# Fitting a helical minibinder to an anti-sigma factor antagonist

A lone histidine projects from a loop in an otherwise helical patch of the target, an anti-sigma factor antagonist from Propionispora. Beside it lies a largely nonpolar surface fringed with charged residues. All structures and outcomes here are computed predictions, with no experimental check.

Target sequence: MNSESGVLLLDRQIEVQQERILVELKGCMYEDHAALLGQELSNYVSRGYNTYIIDMSSLDYIDSSGIGVLMAINKLSQRSGGSVTLQGLKGTVRELFEITHLNKVFKLQQVSC

Starting binder, three helices in 81 residues: SLREVRRVLESAEREFRKALALAPEELEDAVEILDDNAEEIKEEYARYGQGNERAFRRAMEGIRVLRDTLRVYYKKFKALQ

Predicted starting complex, target first:
């Protein structure tokens, strides 16, 4: 059940570009949001998509539930010869990945022009 | 002392990455190691934490995140089987 307007919302968009799945995350990701994203992405995995780009440049917060889901998708992707790439880590989320060295678990892509 | 905290964090990250390759039934062993790492940080804080509270708090957060992430990963990976 989504929260009512204006409170700790996650806005997620998923696009298929050729054989890649592009995911945009905006706002804050908590357990309920992570579970829904996990179901959505696992459906793409079962349909044979193995390459995922997660744009986190507008993501202000993520907890262990969200990270755990991304790792599960990353593991399934790697079994099929693909991977999950994260881009746009910022602020507190970036600090969390640096402290935990989670940036070594995922492929990272610097988003710059 | 902060050097020791950093070493424990790096050890925890290494154990976390190794655990991702383990069979599900072996995952609790990795969680126990991370819990031991957390206890080691708590002991360092008790001895040397005055004036360094932010660094110790960040280290504890890091280990807690790794441990909790491992449990979520295990649960989600099992559910996807």
């Amino acid at each position: 059940m989504n929260s009512e307007s204006g409170v700790l919302l996650l806005d997620r968009q998923i696009e298929v570009q050729q054989e890649r799945i592009l995911v945009e995350l905006k706002g804050c990701m908590y357990e309920d949001h992570a579970a829904l994203l996990g179901q959505e992405l696992s459906n793409y995995v079962s349909r044979g998509y193995n390459t995922y780009i997660i744009d986190m440049s507008s993501l202000d917060y993520i907890d262990s539930s969200g990270i755990g889901v991304l790792m599960a998708i990353n593991k399934l992707s790697q079994r099929s010869g693909g991977s999950v790439t994260l881009q746009g880590l910022k602020g507190t989320v970036r600090e969390l990945f640096e402290i935990t060295h989670l940036n070594k678990v995922f492929k990272l892509q610097q988003v710059s022009c | 002392s902060l050097r020791e905290v950093r070493r424990v964090l790096e050890s925890a990250e290494r154990e976390f990455r190794k655990a991702l390759a383990l069979a599900p039934e072996e995952l609790e062993d990795a969680v126990e190691i991370l819990d031991d790492n957390a206890e080691e940080i708590k002991e360092e804080y008790a001895r040397y934490g005055q004036g360094n509270e932010r660094a110790f708090r960040r280290a504890m957060e890091g280990i807690r995140v790794l441990r909790d992430t491992l449990r979520v990963y295990y649960k989600k990976f099992k559910a996807l089987q």

Initially, the binder's first helix laid E13 against that histidine, H101, and F16 and L20 against target M71. Its third helix spanned the site, from a salt bridge between R58 and target E95 to L80 beside target S42. Every replacement below was made in the binder, starting from the best design so far.

## Round 1: Q81Y

Predicted binding after Q81Y was weaker. The binder's terminal glutamine had only grazed target R79, yet with tyrosine the complex could not be placed reliably. So marginal a contact does not explain the loss, and Q81 stayed.

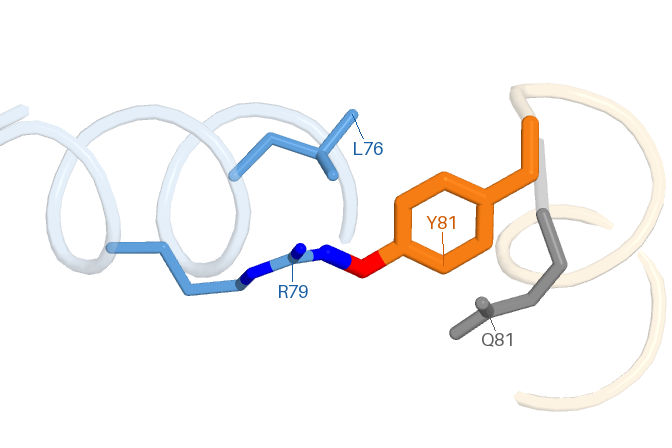
Q81Y near target L76 and R79, with the old side chain gray, the new one orange and target residues blue. Dashes in these pictures mark polar contacts in a single prediction; the text goes by what most predictions agree on, which may be fewer bonds.

## Round 2: E13Q/E61K/L66F/Y73H

Taken together, E13Q/E61K/L66F/Y73H appeared to disfavor binding strongly in the prediction, which gave no trustworthy arrangement. Binder Y73 had rested against target M71, A72 and K75, and the smaller, more polar histidine may have covered them poorly. Changes facing target H101, L96 and T100 came with it, however, so the cause remained open. The set was dropped.

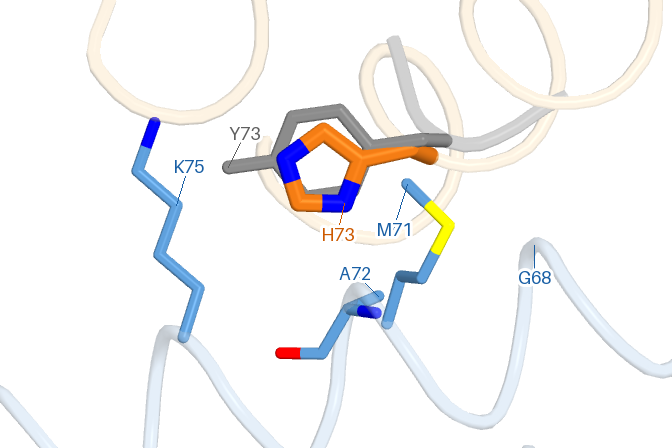
Y73H beside target G68, M71, A72 and K75.

## Round 3: E10N/L20A/L66F/K76E

Modelled binding after E10N/L20A/L66F/K76E remained comparable. Shortening binder L20 lost its contact with target V105 and most of that with M71, while the backbone of binder A21 gained a hydrogen bond to target K75. Binder F66 still met target T100, E76 still met target V69, and position 10 stayed clear. Small gains and losses may have cancelled, and nothing was kept.

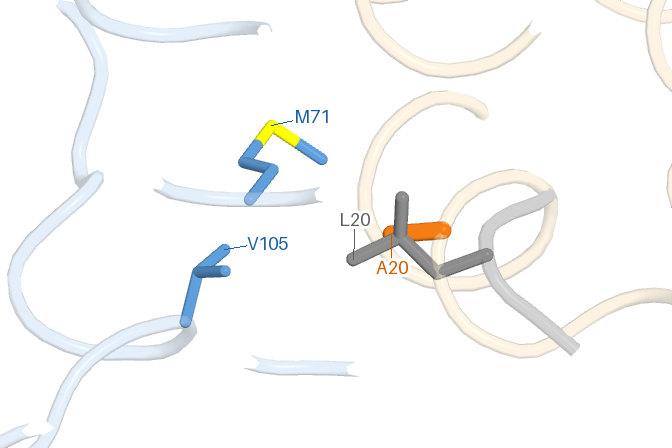
L20A beside target M71 and V105.

## Round 4: E10N/V65L/L66R

Compared with the best design so far, E10N/V65L/L66R produced looser predicted binding and an uncertain placement. Binder V65 had fitted against target L96 and T100, with L66 also on T100. E10N had just been tolerated, so I suspect extra length at 65 or charge at 66 on this mostly nonpolar surface. The starting design stood.

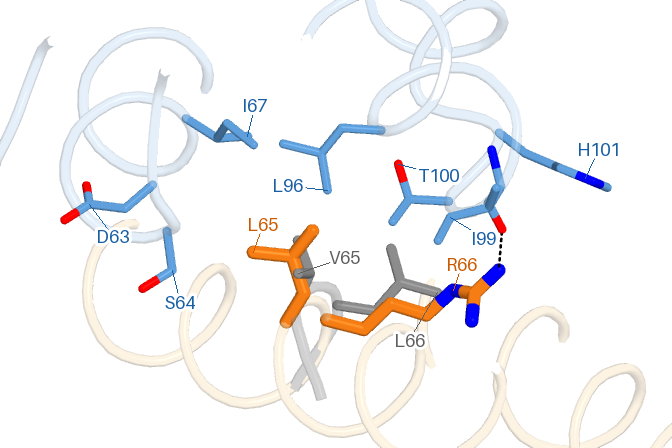
V65L/L66R near target S64, I67, L96, I99 and T100.

## Round 5: R58D/L66I/Y73E

For this binder, R58D/L66I/Y73E was predicted to hinder binding severely, leaving no dependable pose. Aspartate would put like charges together where binder R58 had paired with target E95, and glutamate would remove the ring covering target M71 and A72. Either could be costly, as could reshaping the contact with target T100. All were discarded.

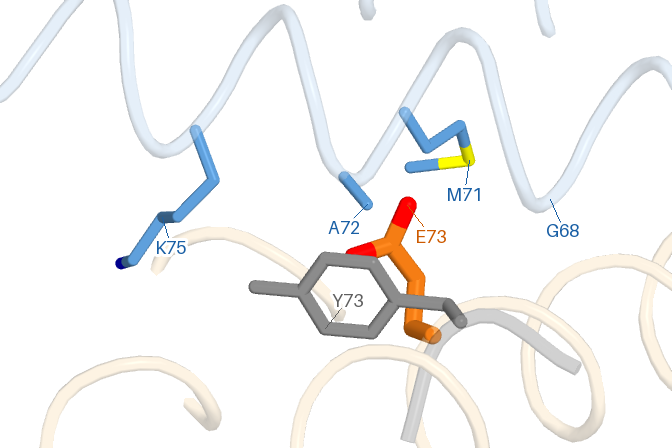
Y73E, laid onto the earlier design's pose, beside target G68, M71, A72 and K75.

## Round 6: V65D/T69I/V72G/L80M

With V65D/T69I/V72G/L80M, predicted binding was badly compromised, and the binder found no settled position. These third-helix residues had all touched the target. Aspartate would bring charge against target L96, while glycine would vacate the space over target S65 and G68 and could loosen the helix. Their effects could not be separated from the changes facing target I67 and S42, and none was retained.

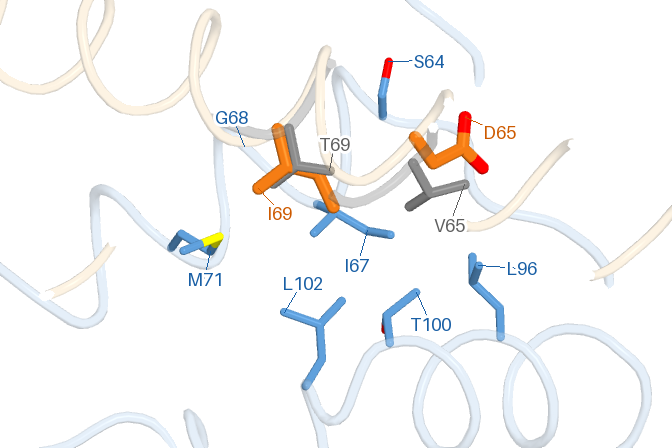
T69I/V65D near target I67, G68, L96 and T100.

## Round 7: I33T/D36N/Y45F/N52D

Computed binding after I33T/D36N/Y45F/N52D was about the same. These positions, in the binder's second helix and the following loop, had no persistent target contact before or after, which probably explains the indifference. The starting design remained the reference.

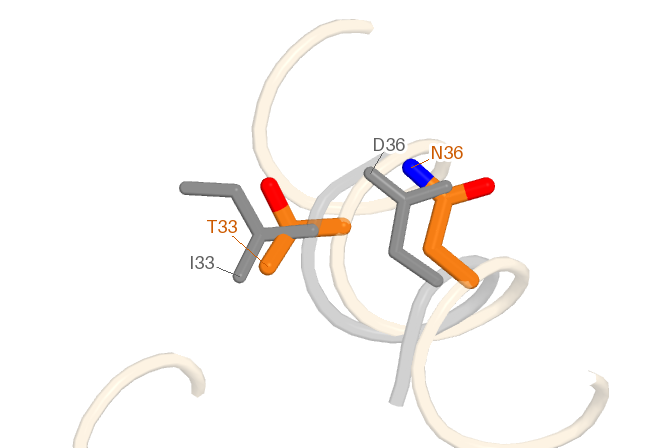
I33T/D36N, with no target residue close enough to draw.

## Round 8: F16E/L20A/Q81K

As a group, F16E/L20A/Q81K appeared to disfavor binding in the model, and the pose became uncertain. Binder F16 had lain against target M71 and L102, an unpromising place for a carboxylate, particularly with L20 also trimmed. Lysine at 81 might additionally have repelled target R79. The variant was set aside.

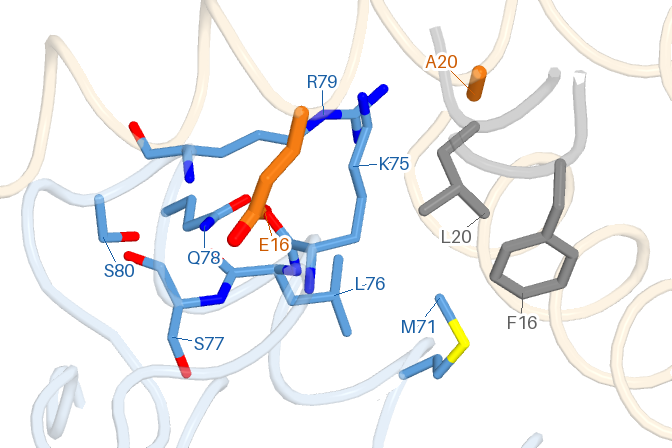
F16E/L20A, laid onto the earlier design's pose, near target M71, K75, L76 and R79.

## Round 9: E10M/F16Y/V72I

Predicted binding after E10M/F16Y/V72I deteriorated sharply, with no reliable complex to inspect. Binder V72 had sat over target S65 and G68, where a larger side chain might hold the helices apart. Tyrosine at 16 would also bring a hydroxyl toward target M71 and L102, whereas position 10 had been outside the interface. None was carried forward.

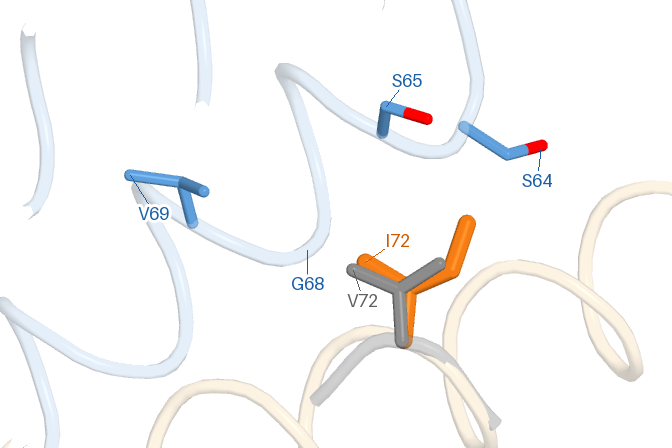
V72I beside target S64, S65, G68 and V69.

## Round 10: D29E/E61K/Y73F

D29E/E61K/Y73F produced tighter predicted binding than the starting design. Binder F73 kept the tyrosine's contacts with target M71, A72 and K75, suggesting that the ring mattered and the hydroxyl was dispensable. Binder E61 had only brushed target L96, whereas K61 lay against target I99. Position 29 stayed out of contact. The gain could not be assigned to one replacement, and all three were kept.

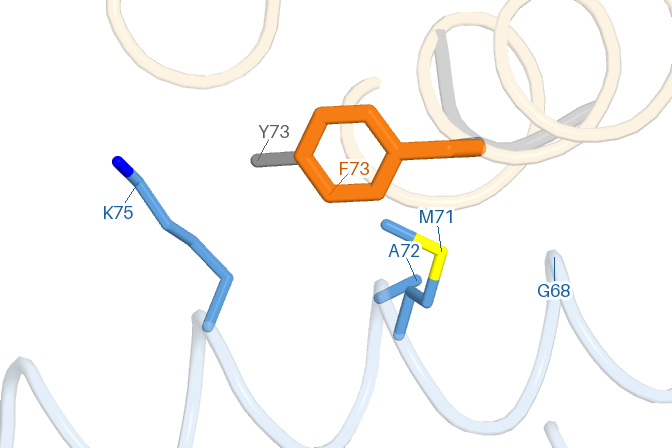
Y73F beside target G68, M71, A72 and K75.

## Round 11: E13Q

On its own, E13Q was predicted to help binding. Glutamate had simply rested against target H101. Glutamine hydrogen-bonded to H101 and to the backbone of target I99, and also touched target T100. An amide can donate a hydrogen bond to a backbone carbonyl, which a carboxylate cannot, and this plausibly outweighed a lost contact between binder L66 and target L102. Q13 joined the best design so far.

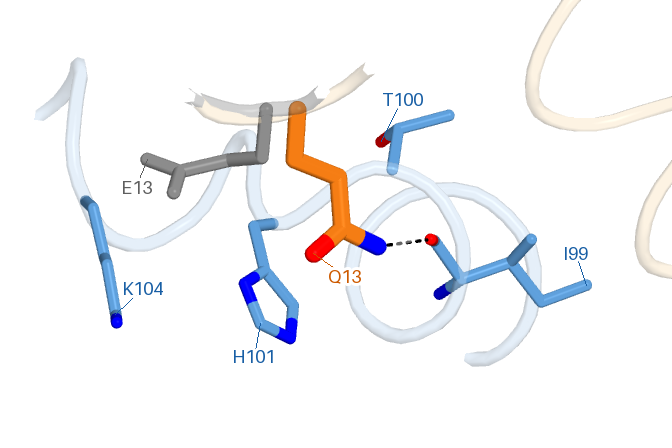
E13Q beside target I99, T100, H101 and K104.

## Round 12: F16Y/R17Y/V65I/Q81R

With F16Y/R17Y/V65I/Q81R, binding was expected to suffer greatly, and the placement was unreliable. Removing binder R17 might have relieved repulsion from target K104, but arginine at 81 replaced a hydrogen-bond partner of target R79 with a like charge. The set also enlarged V65 against target L96 and T100 and repeated F16Y from round 9. Several causes were plausible, and it was dropped.

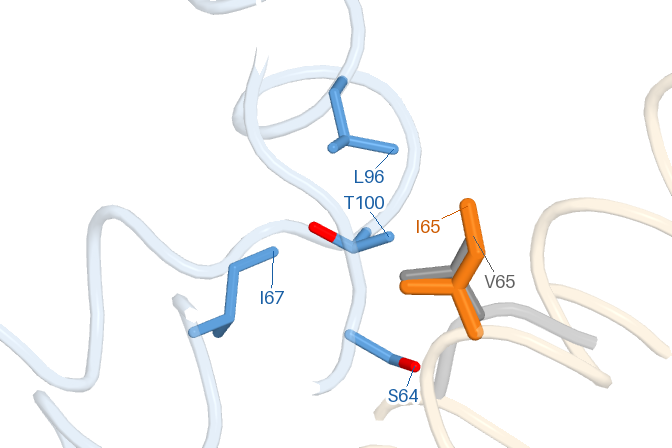
V65I beside target S64, I67, L96 and T100.

## Round 13: Q13Y/V31L/T69V

Modelled binding after Q13Y/V31L/T69V was weaker. Binder Y13 leaned on target H101 and K104 but lost the glutamine's hydrogen bonds, the likeliest cost. Binder V69 kept the contact with target I67 and added S64, position 31 stayed clear, and binder R17 lost contact with target K104. The round 11 design stood.

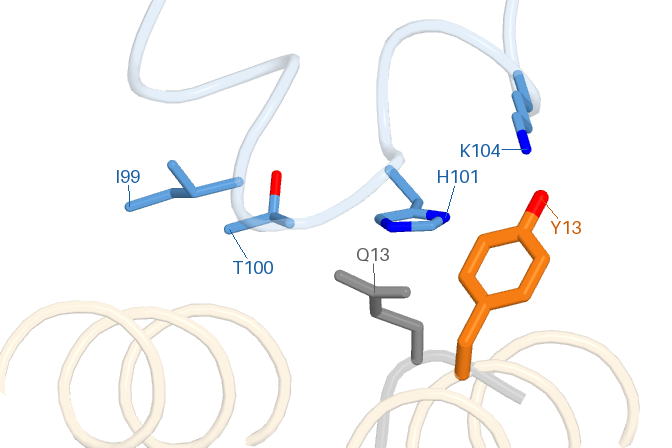
Q13Y beside target I99, T100, H101 and K104.

## Round 14: Q13E/E32Y/R47E

Together, Q13E/E32Y/R47E appeared to disfavor binding heavily in the prediction. Glutamate again merely touched target H101, giving up the hydrogen bonds to it and to target I99. That fitted round 11, although positions 32 and 47, both away from the target, may have contributed indirectly. New contacts from binder L66 to target L102 and binder F77 to target A72 did not compensate, and Q13 stayed.

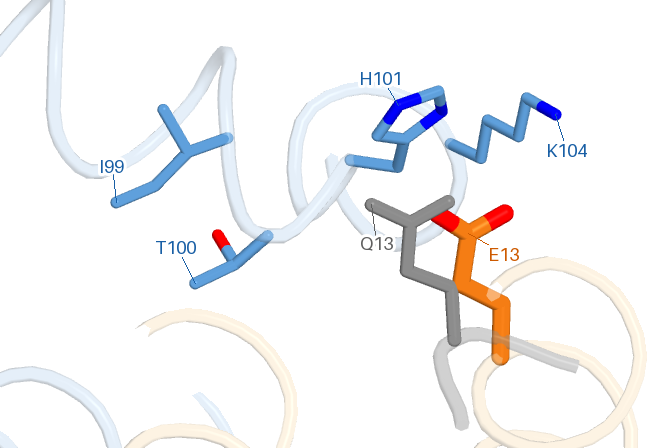
Q13E beside target I99, T100, H101 and K104.

## Round 15: L9R/Q13R/L20D/A21V

Computed binding after L9R/Q13R/L20D/A21V deteriorated greatly, and no convincing pose emerged. Arginine may have been too long to reproduce binder Q13's hydrogen bonds, and aspartate would put charge where L20 had met target M71 and V105. Binder L9 and A21 had only skimmed target I99 and K75, respectively. Nothing was retained.

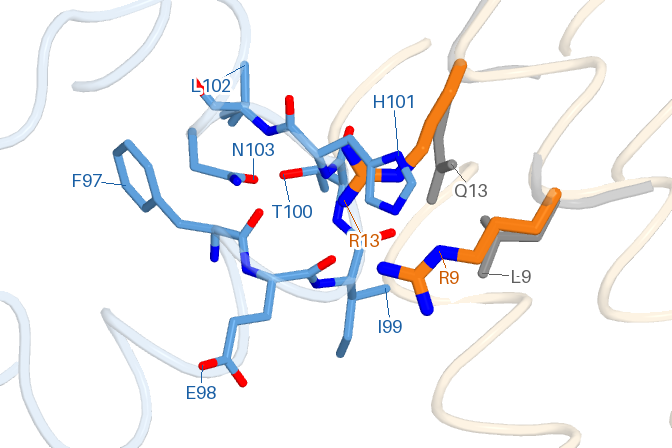
Q13R/L9R, laid onto the earlier design's pose, near target I99, T100, H101 and L102.

## Round 16: R7E/Q13E/D35L/N52S

Compared with the best design so far, R7E/Q13E/D35L/N52S produced tighter predicted binding. Position 13 left the interface altogether, and the other three had no lasting target contact either. Instead, the binder's second helix took over from its first. Binder F16 left target M71 and L102, and R17 moved away from the like charge of target K104. Binder E26 formed a salt bridge with target R79 and a backbone hydrogen bond to target K75, which L27 also touched.

This rearrangement probably explains why losing the glutamine was now tolerable, but the contacts do not reveal which replacement caused it. All four were kept.

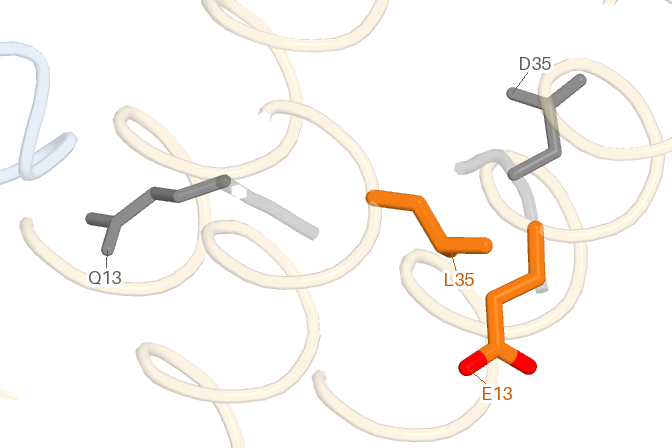
Q13E/D35L, with the old binder laid onto the new pose and no target residue close enough to draw.

## Round 17: E26S/E40R/F77T

E26S/E40R/F77T was predicted to hinder binding severely. Binder S26 lost the bonds to target K75 and R79. Binder E40 had touched target H101 and paired with K104, whereas arginine made no stable contact. Threonine at 77 only grazed target A72 and K75, where phenylalanine had covered K75, L76 and R79. Binder N37 also lost its hydrogen bond to the backbone of target T100. The losses probably compounded, and the round 16 design stood.

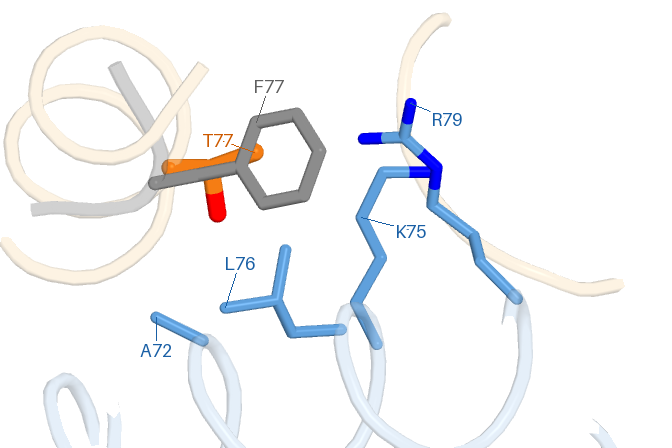
F77T beside target A72, K75, L76 and R79.

## Round 18: L34E

With L34E alone, predicted binding was badly compromised. Binder L34 had lain against target M71, while glutamate hydrogen-bonded to target H101 instead. Binder E26 exchanged its salt bridge with target R79 for one with K75, and L27 lost its contact with K75. The new polar bonds apparently could not repay the lost nonpolar contact and the shifted helix. Leucine stayed.

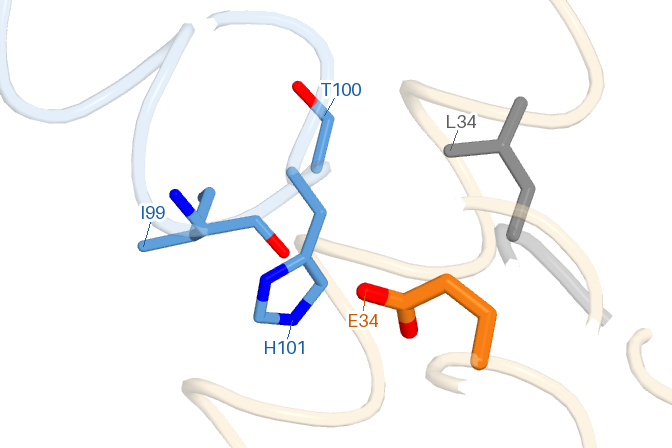
L34E, with the old binder laid onto the new pose, near target I99, T100 and H101.

## What the target wants

The best design overall came from round 16. It carried R7E/D29E/D35L/N52S/E61K/Y73F, with position 13 back at glutamate, and had a confidently modelled interface and far stronger predicted binding than the start.

Final sequence: SLREVREVLESAEREFRKALALAPEELEEAVEILLDNAEEIKEEYARYGQGSERAFRRAMKGIRVLRDTLRVFYKKFKALQ

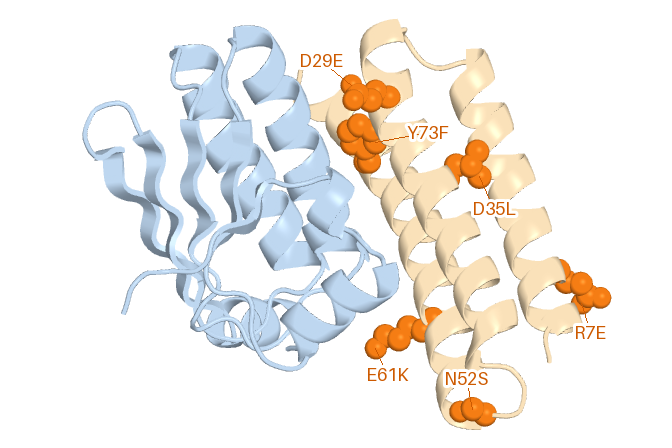
The final complex, with the target pale blue, the binder pale orange and side chains differing from the start as orange spheres.

The predictions favor a nonpolar center. Binder L34 and F73 covered target M71, with L34 the position tested alone. Binder F77 lay across target K75, L76 and R79, and L80 reached target G38, Q39 and S42. Compact side chains appeared to suit binder V65, against target L96 and T100, and V72, over target G68, although they were only changed in combinations.

Around that center, the models favor complementary charges: binder E26 for target R79, E40 for target K104, and R54 and R58 for target E95. Target H101 and the neighboring backbone appear to want hydrogen-bond partners, notably an amide, supplied by binder Q13 in the earlier pose and N37 in the final one, where E44 also bonded to H101.

The predictions argue against a charge at binder 34 and, less directly, against losing the rings at 73 and 77, reversing paired charges, or crowding 65 and 72. They also disfavored tyrosine at 81, where the retained glutamine hydrogen-bonded to target R79 in the final model.